The nanobody covered a patch on a DUF5062 domain-containing protein from Alteromonadaceae, where helices bearing both charged and hydrophobic side chains met neighbouring loops. All structures and binding outcomes described here were predicted by computer rather than measured.

Target sequence: MKKLKNEQQLLKMAISVGETYAKNRGYDGFSQTMGQKEKVEIIYRLLVNDKLITALGNDSEDLLSMKHRLAVWIKNKLPANHALLK

Starting nanobody: QVQLVESGGGLVQAGGSLRLSCAASGISIKKMILAWYRQDPGKQRALVARIIGSSGTKYDDSVKGRFTISRDNAKNTVHLQMNSLKPEDTAVYYCNAYDTALRRDYWGQGTQVTVSS

The predicted pose of the binder on its target:
């Protein structure tokens, strides 16, 4: 799996946007002390459930792969001229 | 053979409490989205509560503050604590598990909850 340009910054944005998306869909349970792993899992599974991203295969469902899917998800939402895509 | 088996339903007076349990076998619930749905006669199943991961919870507005969904991955069970029950909560309740990797739902047989006035 190839890393994206600015993938770590894209991931940080994806977690923030994903948490807001989840809250707007009525999900609660995101705490300020919650680790990144748990946030990524909740957001990843919600986006798969809502058919906004494609599911990883059962043997490929590791944390790095979930993070990458979230980064790709946010990359695809940004306008082509966004600073993180340049 | 995958099985979800609900228990804990029954007849209760308004204001009372019930705890529904759903025991899974043949699958591990650890990686699944878990939910409780209700069904009224002649209607489609409606979401009551859902849990994603350890803590990502969503509730129908009519049950917020009264119902709590929880999961126990070690025991392979999901629960719905139903407090301050109302006659409007009367329905058949179904346990649901969704495997995101396989994109596959599993359903229990349902358990009747009846709340008398």
């Amino acid at each position: 799996m190839k890393k994206l340009k600015n993938e770590q910054q894209l991931l940080k944005m994806a977690i923030s946007v994903g948490e807001t998306y989840a809250k707007n869909r009525g999900y609660d349970g995101f705490s300020q002390t919650m680790g990144q792993k748990e946030k990524v899992e909740i957001i990843y599974r919600l986006l798969v459930n809502d058919k906004l991203i494609t599911a990883l295969g059962n043997d490929s469902e590791d944390l790095l792969s979930m993070k990458h899917r979230l980064a790709v998800w946010i990359k695809n939402k940004l306008p082509a001229n966004h600073a993180l895509l340049k | 053979q995958v099985q979800l088996v609900e228990s804990g339903g029954g007849l209760v007076q308004a204001g009372g409490s019930l705890r529904l349990s759903c025991a899974a076998s043949g699958i591990s619930i650890k990686k699944m989205i878990l939910a409780w749905y209700r069904q009224d006669p002649g209607k489609q199943r409606a979401l009551v509560a859902r849990i994603i991961g350890s803590s990502g919870t969503k509730y129908d507005d009519s049950v917020k503050g009264r119902f709590t969904i929880s999961r126990d991955n070690a025991k392979n069970t999901v629960h719905l604590q139903m407090n301050s029950l109302k006659p409007e909560d009367t329905a058949v309740y179904y346990c649901n598990a969704y495997d995101t990797a396989l994109r596959r739902d599993y359903w229990g047989q349902g358990t009747q909850v009846t709340v008398s006035s």

Numbering is sequential along each chain. Initially, the binder's CDR2 lay across the target's Arg25–Gly29 stretch and its helical Glu38, Ile42, Arg45 and Leu46. CDR1 met target Arg45 and Asn49, while CDR3 reached Arg45, Val48, Asn58 and Glu61. Each trial altered the parent, the best design so far.

## Trial 1

The CDR1 substitutions K31Y and I33T made predicted affinity fall sharply. In the parent, Lys31 hydrogen-bonded through its backbone to target Arg45, and Ile33 rested against Arg45 and Asn49. The variant could not be placed reliably, so blame could not be divided between the bulky tyrosine and the smaller, polar threonine.

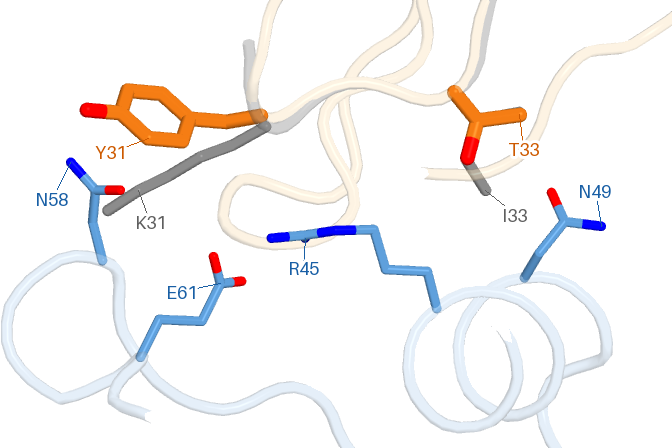
K31Y and I33T overlaid on the parent's pose near target Arg45 and Asn49, with old side chains gray, new ones orange and target residues blue. Only one of the repeated predictions is pictured each time, with dashes for its possible hydrogen bonds; the text follows the consensus of the predictions, so the two can differ.

## Trial 2

With I52R and S54H in CDR2, the design ranked far lower. Binder Ile52 had nestled among target Tyr27, Ile42, Arg45 and Leu46, and Ser54 had hydrogen-bonded to Glu38. No dependable pose emerged, but a positive charge plausibly suited this largely hydrophobic site beside Arg45 poorly.

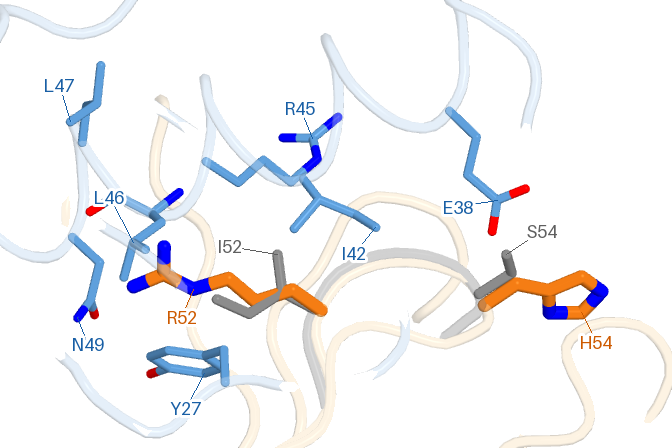
I52R and S54H overlaid on the parent's pose, with target Tyr27, Glu38, Ile42, Arg45 and Leu46.

## Trial 3

The CDR2 pair S54Q and T57N underperformed in silico. Binder Gln54 bonded to target Glu38 through its backbone, and Asn57 kept threonine's backbone pairing with Asp28. Between them, Ser55 lost its hydrogen bond to the backbone of target Gly29, suggesting a small shift in the loop.

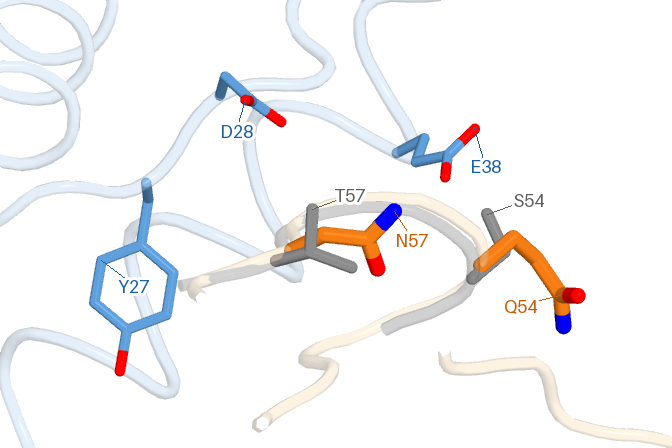
S54Q and T57N beside target Tyr27, Asp28 and Glu38.

## Trial 4

R50Q and S54A, both in CDR2, left predicted affinity about level, and the parent stayed. Like arginine, binder Gln50 lay against target Tyr27 and hydrogen-bonded to it, while Ala54 held Glu38 through its backbone. Binder Lys31 gained a bond to the target's Asn58 backbone, but Ile33 lost touch with Arg45, and Ala101 with Asn58. Neither the arginine's charge nor the serine's hydroxyl appeared essential.

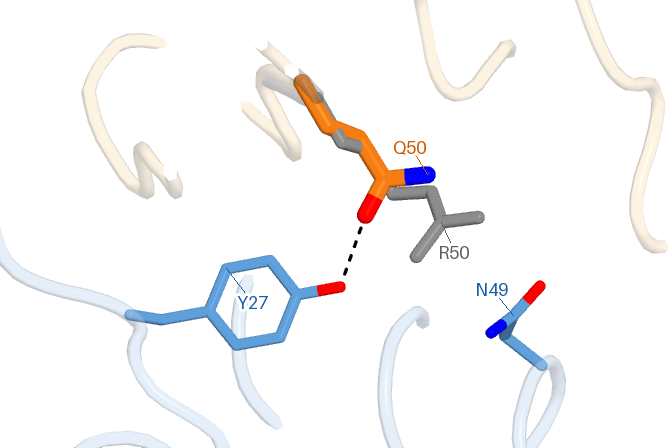
R50Q with target Tyr27 and Asn49.

## Trial 5

After I52M and G53K in CDR2, the modelled interaction became much weaker. Binder Ile52 had occupied the hydrophobic site, and Gly53 had only grazed target Glu41 and Ile42. The variant's position was uncertain. Flexible methionine may have fitted less snugly, or lysine may have crowded the helix.

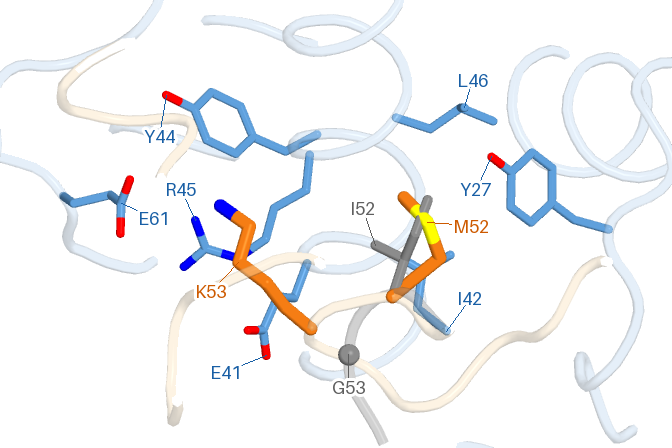
I52M and G53K overlaid on the parent's pose near target Tyr27, Glu41, Ile42 and Leu46.

## Trial 6

Combining I33P in CDR1 with S55T in CDR2 lowered the ranking greatly. Binder Ile33 had leaned on target Arg45 and Asn49, and Ser55 had bonded to Glu38 and the Gly29 backbone. Proline restricts the backbone and threonine adds a branch, but without a trustworthy pose either could have been responsible.

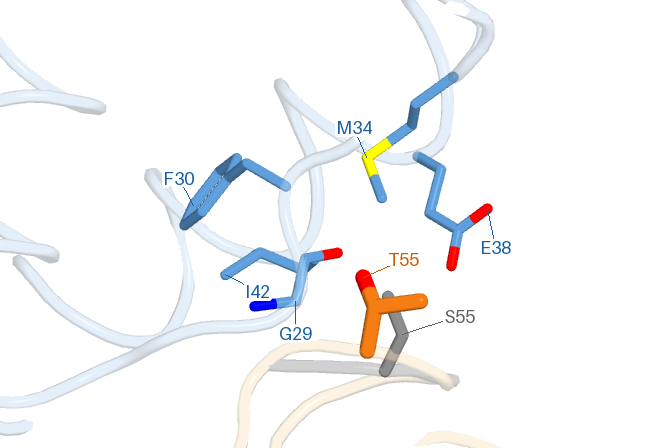
S55T overlaid on the parent's pose near target Gly29, Met34 and Glu38.

## Trial 7

Predicted affinity dropped steeply with G53I in CDR2 and T100A in CDR3. Binder Ile53 made new contacts with target Glu38, Glu41 and Ile42. However, Ala100 kept only the contact with Val48, giving up threonine's hydrogen bonds to Arg45 and Glu61. Binder Ser55 also released target Gly29, and Ala101 left Asn58. The added hydrophobic contact apparently could not offset these losses.

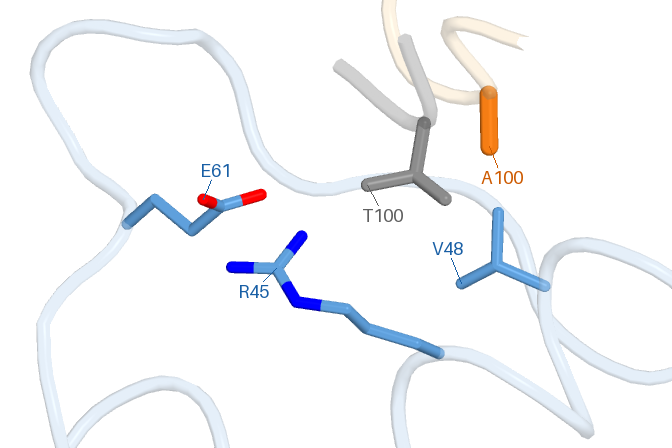
T100A among target Arg45, Val48 and Glu61.

## Trial 8

A variant carrying T57P in CDR2 and A101R in CDR3 underperformed badly in silico. Binder Thr57 had paired with the backbone of target Asp28, and Ala101 had sat against Asn58. No reliable complex was obtained. Proline, lacking an amide hydrogen, may have disrupted the pairing, or arginine may have been too large.

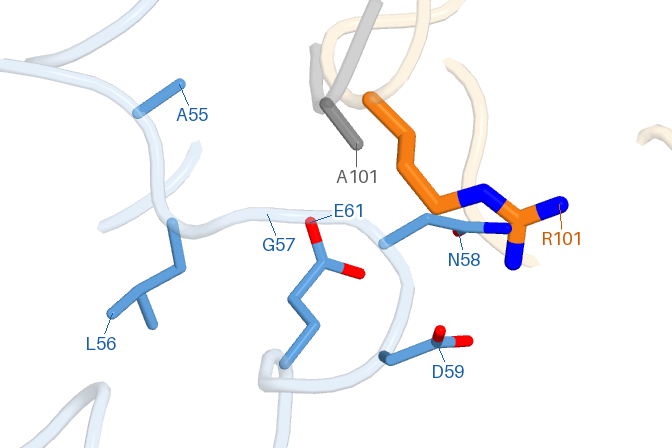
A101R overlaid on the parent's pose beside the target's Ala55–Glu61 segment.

## Trial 9

R50W and T57S in CDR2 ranked well below the parent. Binder Arg50 had bonded to target Tyr27, and Thr57 to the Asp28 backbone. Since serine can make the same backbone bond, the rigid bulk of tryptophan was the likelier problem, although the pose was too uncertain to tell.

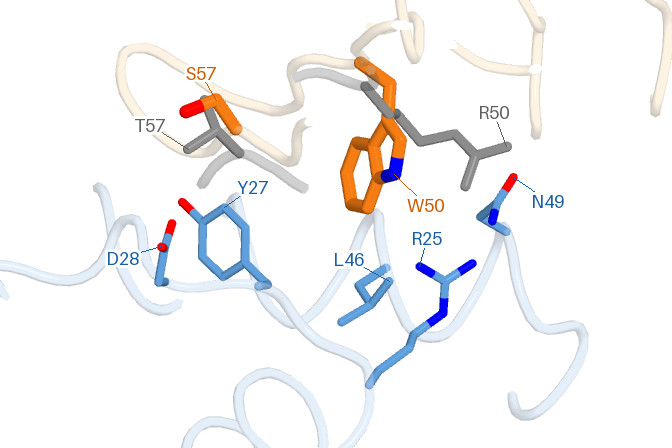
R50W and T57S with target Arg25, Tyr27 and Asp28.

## Trial 10

With G56I and K58V in CDR2, predicted affinity rose, and this variant became the parent. Binder Gly56 had scarcely reached the target, whereas isoleucine settled against Tyr27, Gly29, Phe30, Met34 and Ile42. Binder Val58 retained contact with target Gly26 and Tyr27, shedding both lysine's hydrogen bond to the Arg25 backbone and its positive charge near that arginine.

Elsewhere, binder Arg103 gained contact with target Ala55, while Ile52 left Arg45 and Ser55 lost its bond to Gly29. Filling a hydrophobic hollow and relieving repulsion could both have helped.

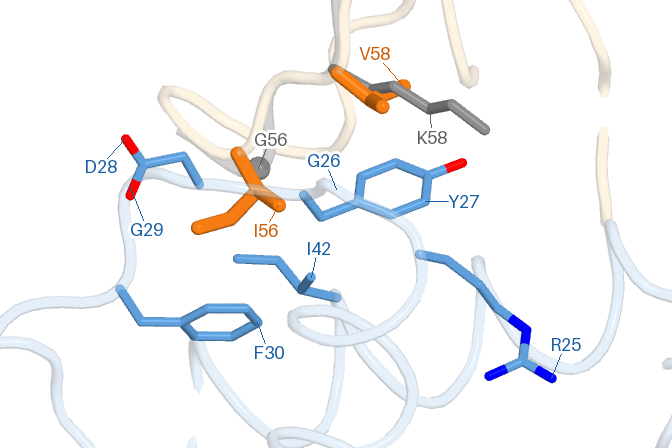
G56I and K58V with target Arg25, Tyr27, Phe30 and Ile42.

## Trial 11

I56L in CDR2 and Y98F in CDR3 together outperformed the parent in silico and were carried forward. Binder Leu56 kept target Tyr27, Gly29, Phe30 and Ile42, exchanging Met34 for Asp28. Binder Ser55 regained its bond to Gly29, and Lys31 came to rest against Arg45. Tyr98 had only brushed target Val48 and Asn49, and phenylalanine remained peripheral. Leucine's different branching may have seated the loop better, though its effect was not isolated.

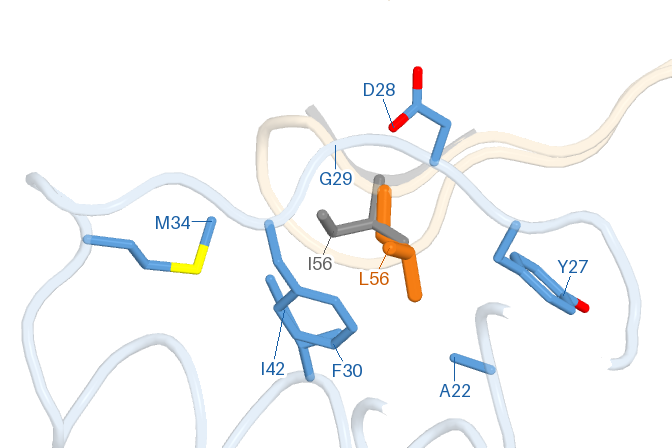
I56L among target Tyr27, Asp28, Phe30, Met34 and Ile42.

## Trial 12

The CDR2 substitutions I52S and S55G greatly weakened the modelled interaction. Binder Ile52 had contacted target Tyr27, Ile42 and Leu46, and Ser55 had bonded to Gly29. No credible pose remained. Serine probably left the hydrophobic site underfilled, and glycine may have loosened the loop.

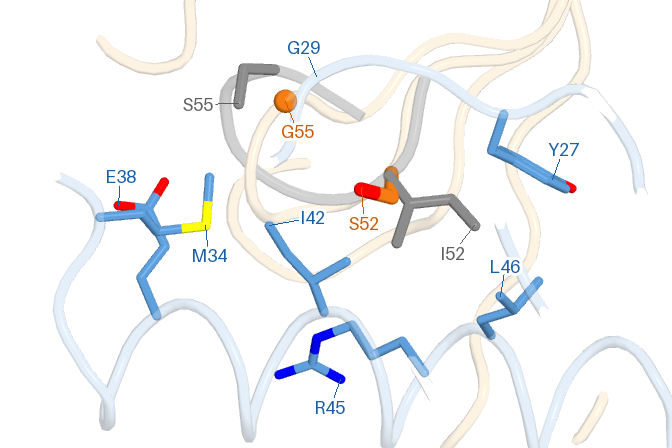
I52S and S55G overlaid on the parent's pose near target Tyr27, Gly29, Ile42 and Leu46.

## Trial 13

Introducing I52Y and L56S into CDR2 sent the design far down the ranking. Both original binder side chains had pressed against target Tyr27 and Ile42. The variant could not be positioned with confidence, but tyrosine may have overfilled one site while serine vacated the other.

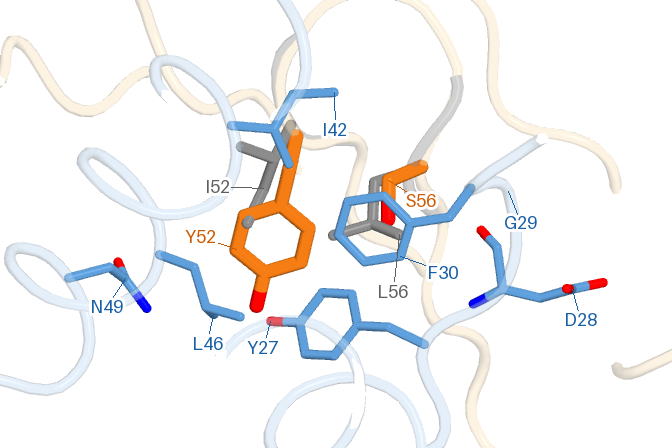
I52Y and L56S overlaid on the parent's pose near target Tyr27, Phe30, Ile42 and Leu46.

## Trial 14

S55A in CDR2 and A101S in CDR3 made little difference to predicted affinity, so the parent was retained. Binder Ala55 lost the hydrogen bond to target Gly29, while Ser101 added one to the adjacent target Asn58. Binder Lys31 no longer lay against Arg45. The changes may have cancelled, or each may have mattered little.

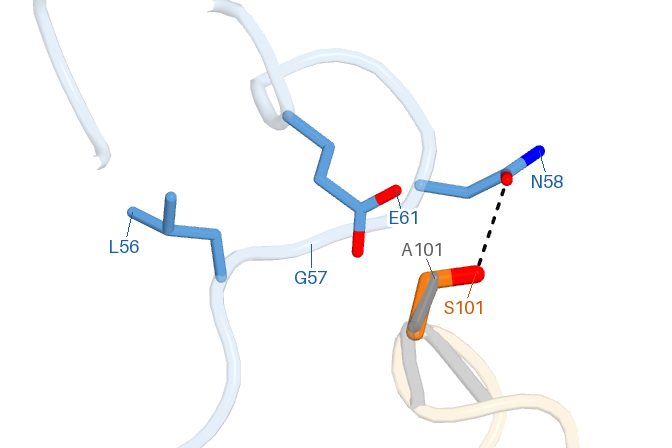
A101S beside target Asn58 and Glu61.

## Trial 15

Pairing S55T in CDR2 with T100W in CDR3 caused a large fall in predicted affinity. Binder Ser55 had bonded to target Gly29, and Thr100 to Arg45 and Glu61. Tryptophan was unlikely to reproduce threonine's compact polar contacts. Still, the pose was unresolved, and S55T had also featured in an earlier steep decline.

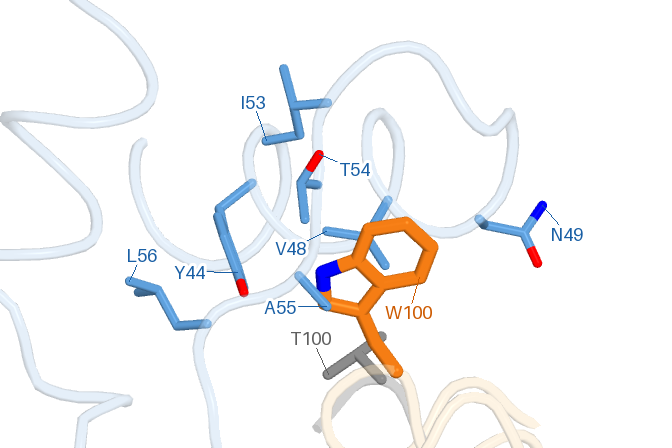
T100W overlaid on the parent's pose near target Tyr44, Val48 and Asn49.

## Trial 16

I33M in CDR1 with S55R in CDR2 fell far short of the parent in silico. Binder Met33 kept target Arg45 but traded Asn49 for Ile42, and Lys31 lost its close fit against Arg45. Binder Arg55 gave up the bond to target Gly29 and only skimmed Gly26. Alanine had been tolerated without that bond, so the longer side chains may have displaced the binder.

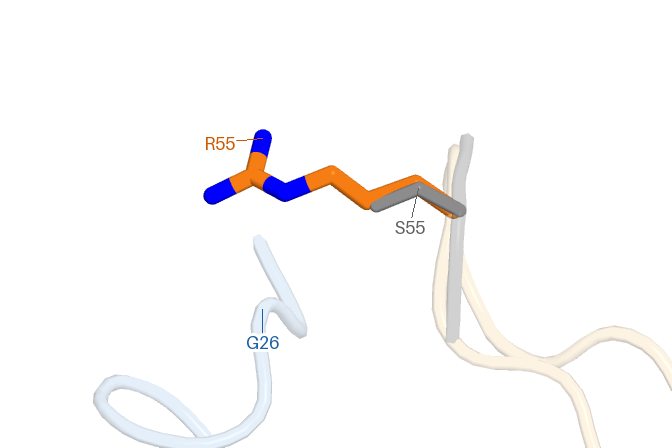
S55R near target Gly26, with the parent overlaid on the new pose.

## What the target wants

The best design came from trial 11 and carried G56L, K58V and Y98F relative to the start. It ranked far higher than the starting nanobody, with a confidently predicted interface.

Final nanobody: QVQLVESGGGLVQAGGSLRLSCAASGISIKKMILAWYRQDPGKQRALVARIIGSSLTVYDDSVKGRFTISRDNAKNTVHLQMNSLKPEDTAVYYCNAFDTALRRDYWGQGTQVTVSS

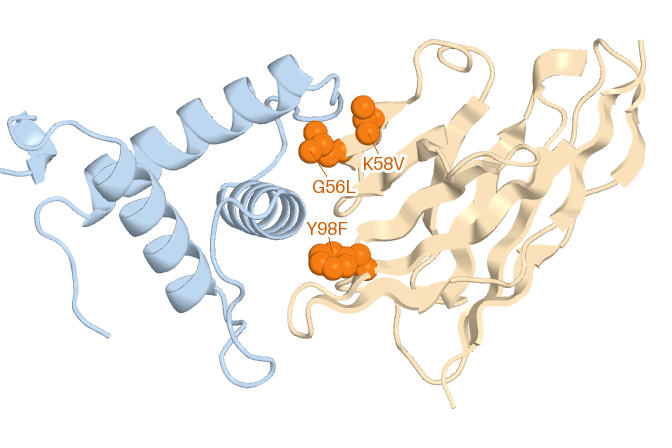
The final complex, with the target pale blue, the binder pale orange and side chains differing from the start as orange spheres.

The predictions favor branched hydrophobic side chains in CDR2. Binder Ile52 covered target Tyr27, Ile42 and Leu46, Leu56 lay among Tyr27, Phe30 and Ile42, and Val58 offered a neutral surface near target Arg25. Around them, the models favor keeping binder Ile33 against Arg45 and Asn49, Thr100 bonded to Arg45 and Glu61, and the Thr57 backbone paired with Asp28.

Binder position 50 accepted arginine or glutamine as a partner for target Tyr27, and positions 54, 55 and 101 accepted serine or alanine. The predictions discourage replacing Ile33, Ile52 or Thr100, enlarging Gly53 or Ser55, and putting proline at 33 or 57. Because every trial changed two residues, these preferences remain inferences from paired substitutions.